The target was a bacterial transcription regulator, an AsnC/Lrp ligand binding domain-containing protein.

Target sequence: MAVKAYVLVVTDPGTTKGVMDILRRIPGVVETREVMGPYDIVVEVQVENLTDMPPVLAEKIRKIPGIQSTTSLIAFPA

Starting nanobody, numbered sequentially along the chain: EVQLVESGGGVVQPGGSLRLSCVASRILDDDSLMAWYRQTPGNQRDWLATISSDNVTIYADSVKGRFTVSRDNAKNTVYLQMNSLRPEDTALYYCRDTFDDYWGQGTLVTVSS

A model of the two together, with the target as the first chain:
Amino acid sequence: MAVKAYVLVVTDPGTTKGVMDILRRIPGVVETREVMGPYDIVVEVQVENLTDMPPVLAEKIRKIPGIQSTTSLIAFPA
Amino acid sequence: EVQLVESGGGVVQPGGSLRLSCVASRILDDDSLMAWYRQTPGNQRDWLATISSDNVTIYADSVKGRFTVSRDNAKNTVYLQMNSLRPEDTALYYCRDTFDDYWGQGTLVTVSS
Repeated sequence: MAVKAYVLVVTDPGTTKGVMDILRRIPGVVETREVMGPYDIVVEVQVENLTDMPPVLAEKIRKIPGIQSTTSLIAFPA
Repeated sequence: EVQLVESGGGVVQPGGSLRLSCVASRILDDDSLMAWYRQTPGNQRDWLATISSDNVTIYADSVKGRFTVSRDNAKNTVYLQMNSLRPEDTALYYCRDTFDDYWGQGTLVTVSS
């Protein structure tokens, strides 16, 4: 069963473009968007099975150099 | 468990070059994110460069243009080519498997005349 989530990312100054380049290479990431507001990037994540659940992937994303914090919003099934 | 072993450190003169290697004990995952850091005494580890499994690279501003990260997936090896070395590049250099949070033991680079 596919699981969808949105990961809200805050980056260090000057790192956002590089972080987005890396994010696009991660399996499960379907879109990245730079945004204005309290967050710098919104990441749309979708995985095909429970072992790749968005909270696990969000913790991997948080480890990317340049990321200060992540906040995950898990989507209800459609 | 994965072990990372750095090598290639040594003593070089300013303006010189070194190539560091980081060999993984097992085949790195297709989603692995490998990185290089360095550390001087009394300071936190500084991030230098990151490379994805499909060779997307990013660099810290302090090394951009002088250092190049690359990987050979067939050999489970990540490289850091360091050119135009300066005395301030003297540090212990670490390889990291970012997502699995493994670190190597470090290899020492000393830049002095």

All structures and binding effects described here were predicted from computer models of the interface, and none was measured.

The first variant changed Asp54, in the binder's CDR2, to Gly, and predicted binding was about the same as for the starting design. Asp54 had lain against the target's Arg25 and formed a salt bridge with it, whereas glycine only grazed that residue. The ion pair apparently contributed little, as is common where charges remain exposed to water. The starting design remained the baseline.

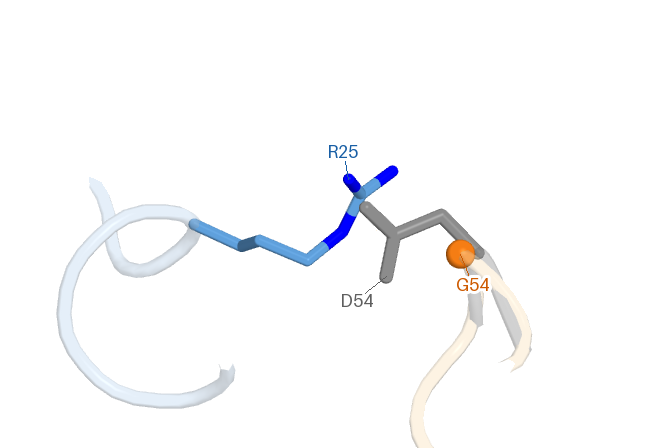
Asp54 to Gly near target Arg25, with the old binder laid onto the new pose; in the close-ups, old side chains are gray, new ones orange and target residues blue. These views use one predicted model apiece and draw its polar contacts as dashes; only those that persist from model to model count as bonds in the text.

Changing Ser52 to Lys, also in CDR2, weakened predicted binding. The serine had made no consistent contact with the target, and the longer lysine reached the target's Arg25. Elsewhere, binder Thr50 settled against target Pro65, and the salt bridge between binder Asp31 and target Lys60 disappeared. Placing a positive charge beside an arginine may have cost more than the added contact returned. The change was not kept.

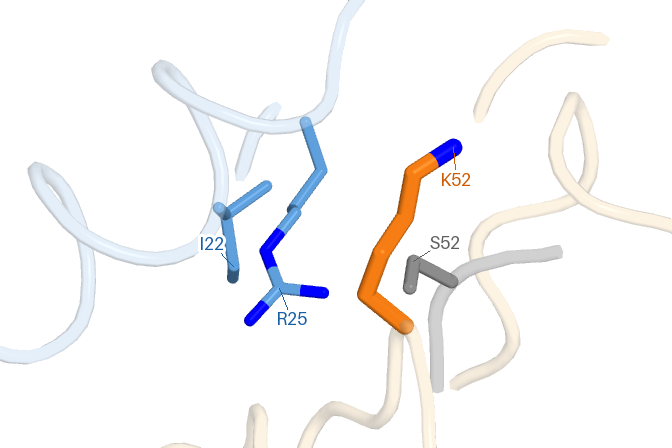
Ser52 to Lys, shown with target Ile22 and Arg25.

In silico, the affinity of a variant combining Thr50 to Asn and Val56 to Phe in CDR2 declined relative to the baseline. Thr50 had sat at the edge of contact with the target's Ile22 and Pro65, and Val56 had rested on its Asp21 and Ile22. The variant could not be placed on the target with confidence, so its contacts offered no explanation. A more polar residue near a nonpolar surface and a bulky ring in place of valine were both plausible liabilities, but their effects could not be separated. Neither change was retained.

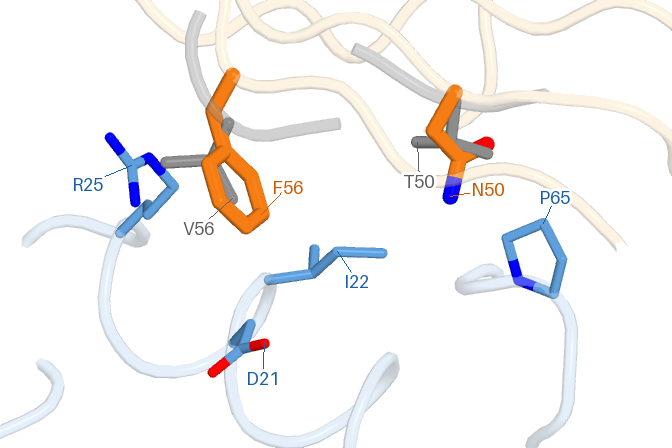
Thr50 to Asn and Val56 to Phe, shown with target Asp21, Ile22, Arg25 and Pro65.

With Asp54 changed to Trp in CDR2 and Phe99 to Trp in CDR3, the binder was predicted to hold the target more tightly. Trp54 gave up the salt bridge but stayed against the target's Arg25 and extended to its Ile22. Trp99 preserved the phenylalanine's contacts with target Lys60 and Ile64 and its backbone hydrogen bond to Lys63, while adding side-chain contact with Ile26 and Lys63. Binder Val56 also gained contact with target Gly18. The broad indole rings probably covered more nonpolar surface, including the hydrocarbon stems of lysine and arginine, although this variant alone could not apportion the credit. It became the baseline.

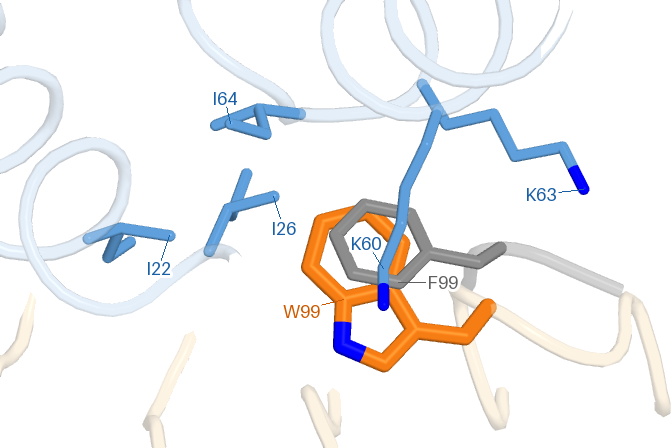
Phe99 to Trp, one of the paired changes, shown with target Ile22, Ile26, Lys60, Lys63 and Ile64.

Predicted binding after changing the binder's Thr50 to Asp was much weaker. The threonine had only brushed the target's Pro65, and the aspartate variant yielded no reliable binding pose. One possibility was that a carboxylate this close to a nonpolar surface would lose water without finding a charged partner. The earlier variant carrying Asn50 was compatible with a dislike of greater polarity here, though it had contained a second change. Thr50 was kept.

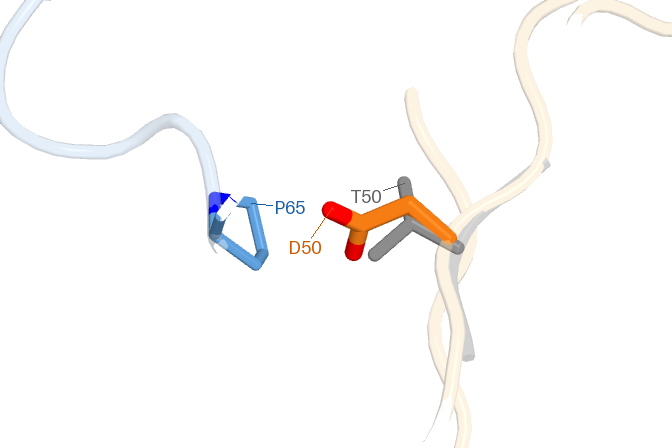
Thr50 to Asp near target Pro65, with the variant laid onto the earlier design's pose.

Changing Asp100 to Gly in CDR3 improved predicted binding. Neither residue made a persistent contact with the target, so the effect appeared to be indirect. The neighboring Trp99 exchanged its backbone hydrogen bond to target Lys63 for a hydrogen bond to the backbone of target Lys60. Glycine permits backbone angles that other residues disfavor and may have let the loop seat the tryptophan more comfortably, although removal of the charge could also have mattered. Gly100 was carried forward in the new baseline.

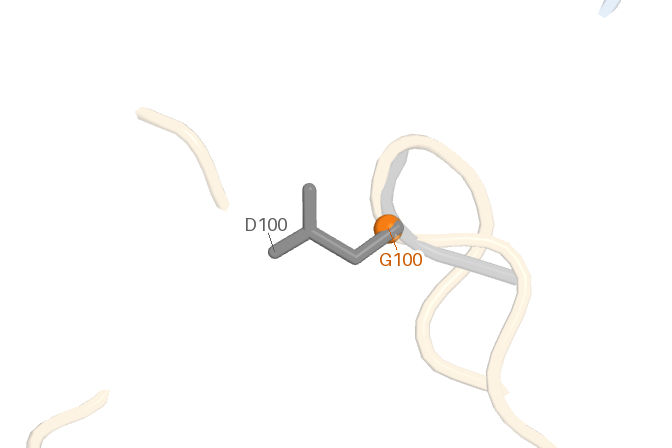
Asp100 to Gly, with no target residue close enough to be drawn.

The computed affinity of a variant with Thr98 changed to Leu and Trp99 to Tyr, both in CDR3, fell far below that of the baseline. Thr98 had lain against the target's Lys63, whereas leucine touched Pro65 instead. Tyr99 kept the hydrogen bond to the backbone of target Lys60 and the contacts with Lys60 and Lys63, but no longer reached Ile22, Ile26 or Ile64. In CDR1, binder Leu33 also lost its contact with target Ile64. This withdrawal from the target's isoleucines may have accounted for the decline, but the variant did not show which change was responsible. Both were discarded.

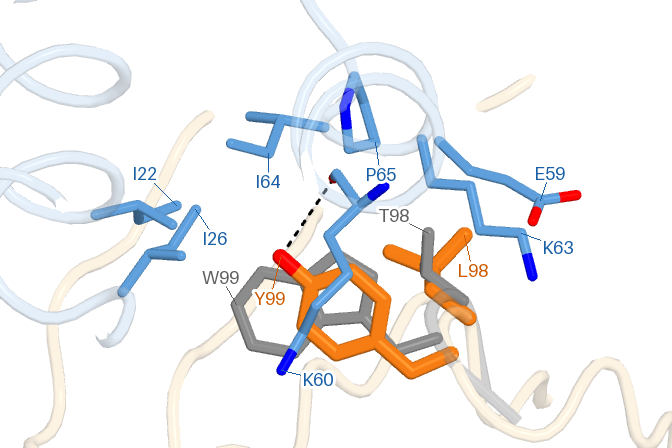
Thr98 to Leu and Trp99 to Tyr, shown with target Ile22, Ile26, Glu59, Lys60, Lys63, Ile64 and Pro65.

A binder with Ile58 changed to Phe in CDR2 was predicted to bind more loosely. In the baseline model, Ile58 rested on the target's Gly18, and the phenylalanine spread over Thr15, Val19 and Pro65 as well. The wider contact did not explain the result. A helical glycine leaves a shallow surface that a branched aliphatic side chain can approach closely, and a rigid ring may have fitted it less well despite touching more of the target. Ile58 was retained.

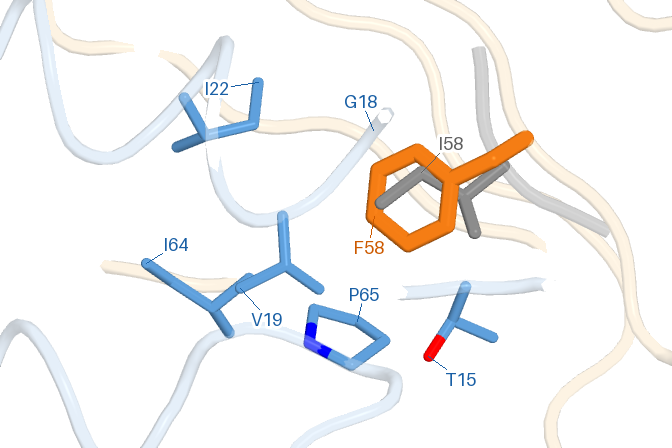
Ile58 to Phe, shown with target Thr15, Gly18, Val19, Ile22, Ile64 and Pro65.

Modelled binding after reverting the binder's Trp99 to Phe was weaker. Phenylalanine still lay against the target's Lys60, Lys63 and Ile64, but it fell short of Ile22 and Ile26 and, having no side-chain donor, lost the hydrogen bond to the backbone of Lys60. This single change showed that the predictions preferred tryptophan to the original residue in this background, perhaps for its reach, its hydrogen bonding or both. The baseline was unchanged.

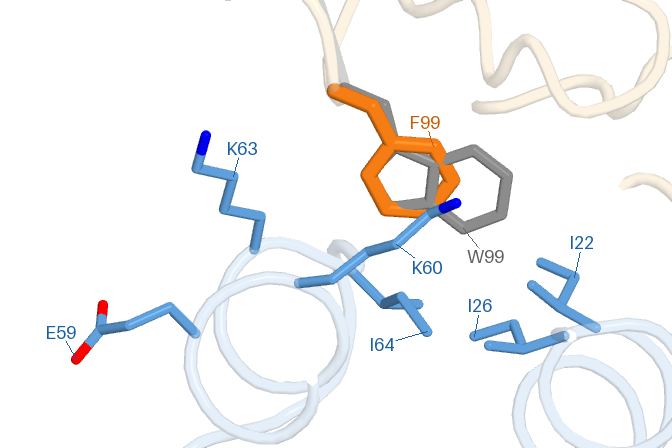
Trp99 to Phe, shown with target Ile22, Ile26, Glu59, Lys60, Lys63 and Ile64.

Replacing Leu33 with Pro in CDR1 weakened predicted binding. Leucine had spanned the target's Ile22 and Ile64, whereas proline reached only Ile22. Binder Val56 also lost contact with Ile22, and the salt bridge from binder Asp31 to target Lys60 broke, although Trp99 regained its backbone hydrogen bond to target Lys63. The shorter side chain probably left the hydrophobic center underfilled, and proline's constrained backbone may have disturbed the loop. Leu33 stayed in place.

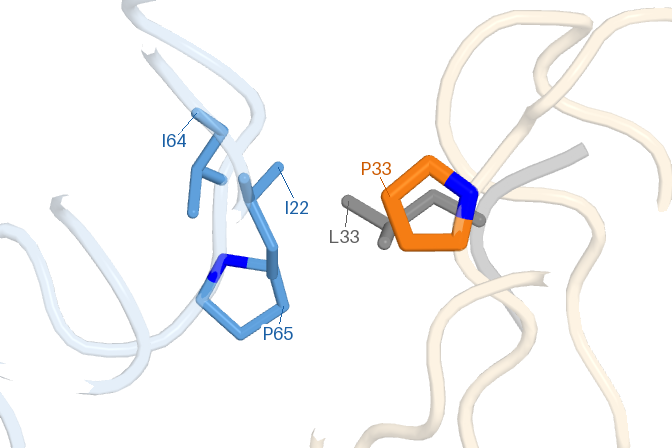
Leu33 to Pro, shown with target Ile22, Ile64 and Pro65.

In silico, the affinity of the Ile58 to Thr variant declined sharply relative to the baseline. Where isoleucine had sat against the target's Gly18, threonine only skimmed Thr15, Gly18 and Val19. The binder's Trp54 and Val56 both lost contact with target Ile22, suggesting that CDR2 had loosened more widely. Threonine is branched like isoleucine but smaller and polar. Together with the phenylalanine result, this pointed to a need for a nonpolar side chain of intermediate size, and the change was rejected.

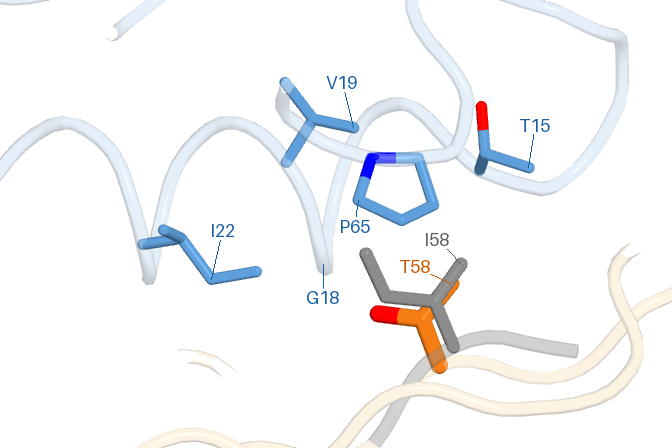
Ile58 to Thr, shown with target Thr15, Gly18, Val19, Ile22 and Pro65.

With Asp31 changed to Gly in CDR1, the binder was predicted to bind about as tightly as the baseline. The salt bridge to the target's Lys60 vanished and glycine supplied no lasting contact, while binder Trp54 gained a hydrogen bond to the backbone of target Asp21. Either the bridge was worth little or the new bond offset its loss. Its disappearance was therefore unlikely to be the whole explanation for the Lys52 and Pro33 results. Asp31 remained in the baseline.

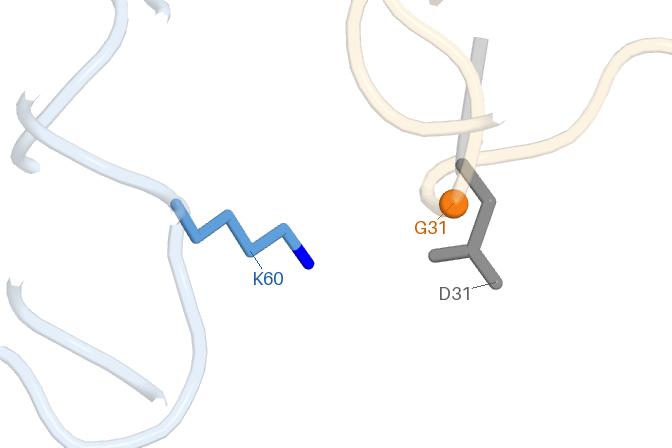
Asp31 to Gly, shown with target Lys60.

Predicted binding after changing Thr98 to Val in CDR3 was stronger. Valine maintained the threonine's contact with the target's Lys63 and added one with Pro65. The two side chains have nearly the same shape, with a methyl group replacing the hydroxyl, which probably suited the lysine stem and the proline ring without demanding more room. The larger leucine, in the earlier paired variant, had reached Pro65 but lost Lys63. Val98 was carried forward in the new baseline.

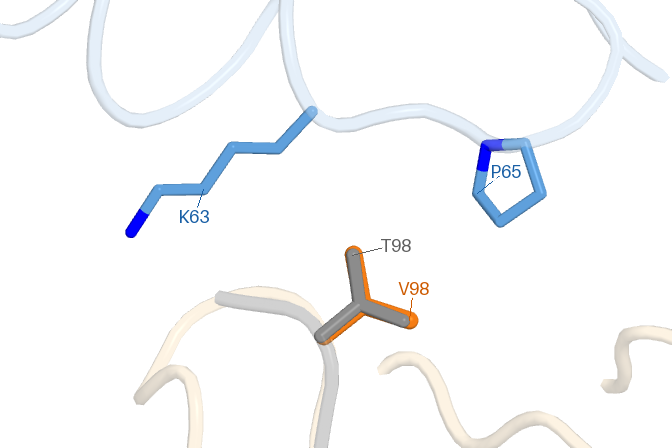
Thr98 to Val, shown with target Lys63 and Pro65.

Changing Trp54 to Ile in CDR2 had essentially no effect on predicted binding. Isoleucine stayed against the target's Arg25 but lacked the tryptophan's contact with Ile22. As glycine had also matched aspartate here, the position appeared tolerant. This suggested that the earlier gain from the paired tryptophans owed more to position 99, although Asp54 to Trp was never tested alone. Trp54 was left in place.

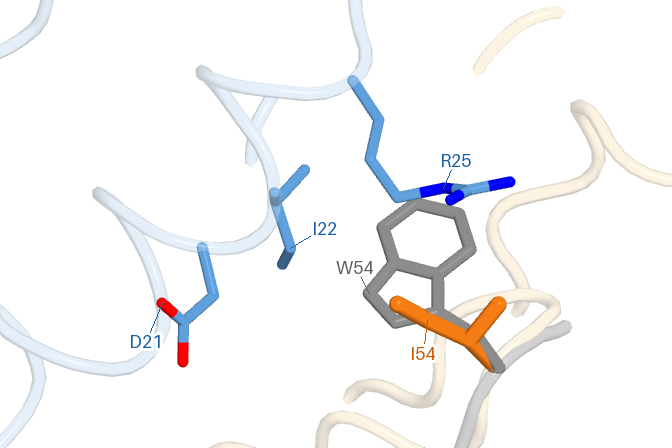
Trp54 to Ile, shown with target Asp21, Ile22 and Arg25.

The computed affinity of the Asp101 to Ile variant, altered in CDR3, dropped far below that of the baseline. The aspartate had made only marginal contact with the target's Lys63, and isoleucine made no consistent contact. The losses lay elsewhere: binder Asp31 parted from target Lys60, Trp99 from target Ile22, and the framework residue Trp47 from target Thr15. Such scattered effects suggested that a branched hydrophobic residue here altered the loop and shifted the binder on the target. The change was not adopted.

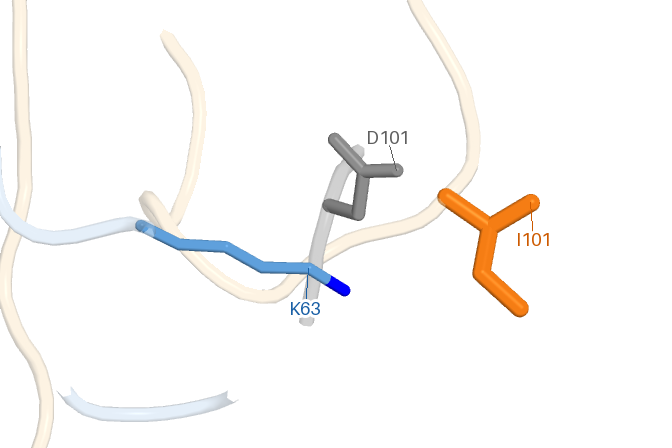
Asp101 to Ile, shown with target Lys63.

A binder with Trp99 changed to Tyr, this time beside Val98, was predicted to bind about as well as the baseline. Tyrosine retained contact with the target's Lys60 and Lys63, added Glu59 and gave up Ile22, Ile26 and Ile64. A hydrogen bond to the backbone of target Lys60 replaced the backbone bond to Lys63, and the binder's own Lys64 gained a hydrogen bond to the backbone of target Gly14.

These polar interactions may have compensated for the lost packing, an option not open to the phenylalanine ring. The result also cast suspicion on Leu98, or its pairing with tyrosine, in the earlier steep decline, since losing the isoleucine contacts at position 99 was tolerated here. The baseline kept Trp99.

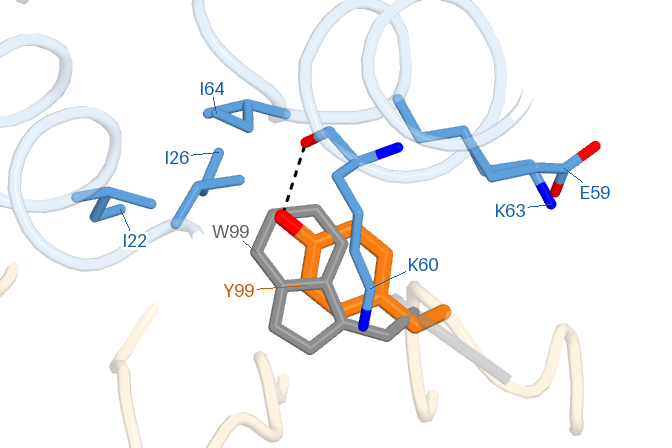
Trp99 to Tyr, shown with target Ile22, Ile26, Glu59, Lys60, Lys63 and Ile64.

Modelled binding after changing the binder's Asp101 to Asn was about the same. The slight contact with the target's Lys63 disappeared without evident cost, so the negative charge seemed dispensable. Asparagine preserves the size and much of the polarity of aspartate, and the contrast with isoleucine suggested that these properties mattered, perhaps for the shape of the loop. Asp101 was retained.

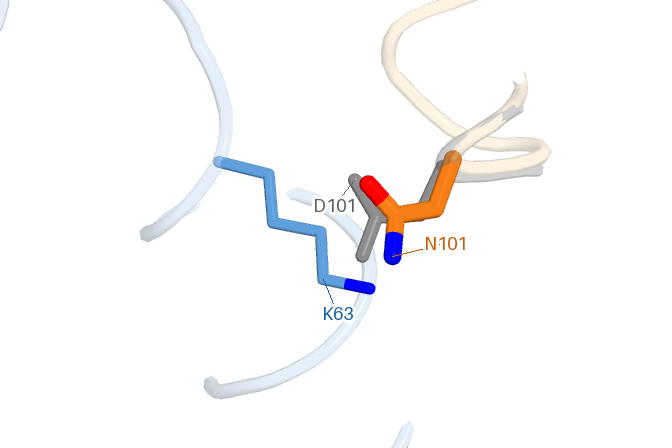
Asp101 to Asn, shown with target Lys63.

The best design overall carried Asp54 to Trp, Thr98 to Val, Phe99 to Trp and Asp100 to Gly. It was predicted to bind far better than the starting nanobody, with moderate confidence in the modelled interface.

Final sequence: EVQLVESGGGVVQPGGSLRLSCVASRILDDDSLMAWYRQTPGNQRDWLATISSWNVTIYADSVKGRFTVSRDNAKNTVYLQMNSLRPEDTALYYCRDVWGDYWGQGTLVTVSS

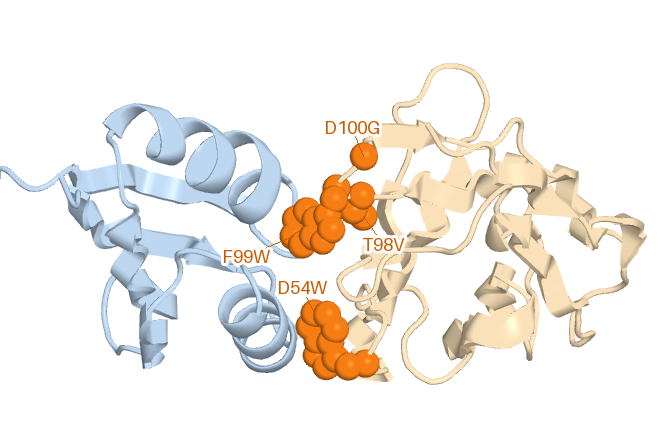
The whole final complex, with the target in pale blue, the binder in pale orange and the side chains that differ from the start as orange spheres.

Overall, the predictions favored close nonpolar coverage of the target's helical surface around Gly18, Ile22 and Ile64 and the adjoining Pro65. On the binder, this called for leucine at position 33 to span target Ile22 and Ile64, isoleucine at 58 over Gly18, and a compact valine at 98 against Lys63 and Pro65. Position 99 favored an aromatic side chain able to form hydrogen bonds, either tryptophan or, beside Val98, tyrosine. Binder Val56 and Trp47 completed the contact surface, though neither was changed alone. Away from direct packing, the models preferred glycine to aspartate at 100 and a small polar residue at 101.

The salt bridges from binder positions 31 and 54 appeared dispensable, and position 54 accepted varied side chains. The predictions argued against aspartate at 50, lysine at 52 beside target Arg25, proline at 33, phenylalanine or threonine at 58, phenylalanine at 99 and isoleucine at 101, as well as the pairings of Asn50 with Phe56 and Leu98 with Tyr99. They favored side chains matched to the local shape and polarity over those that simply touched more of the target.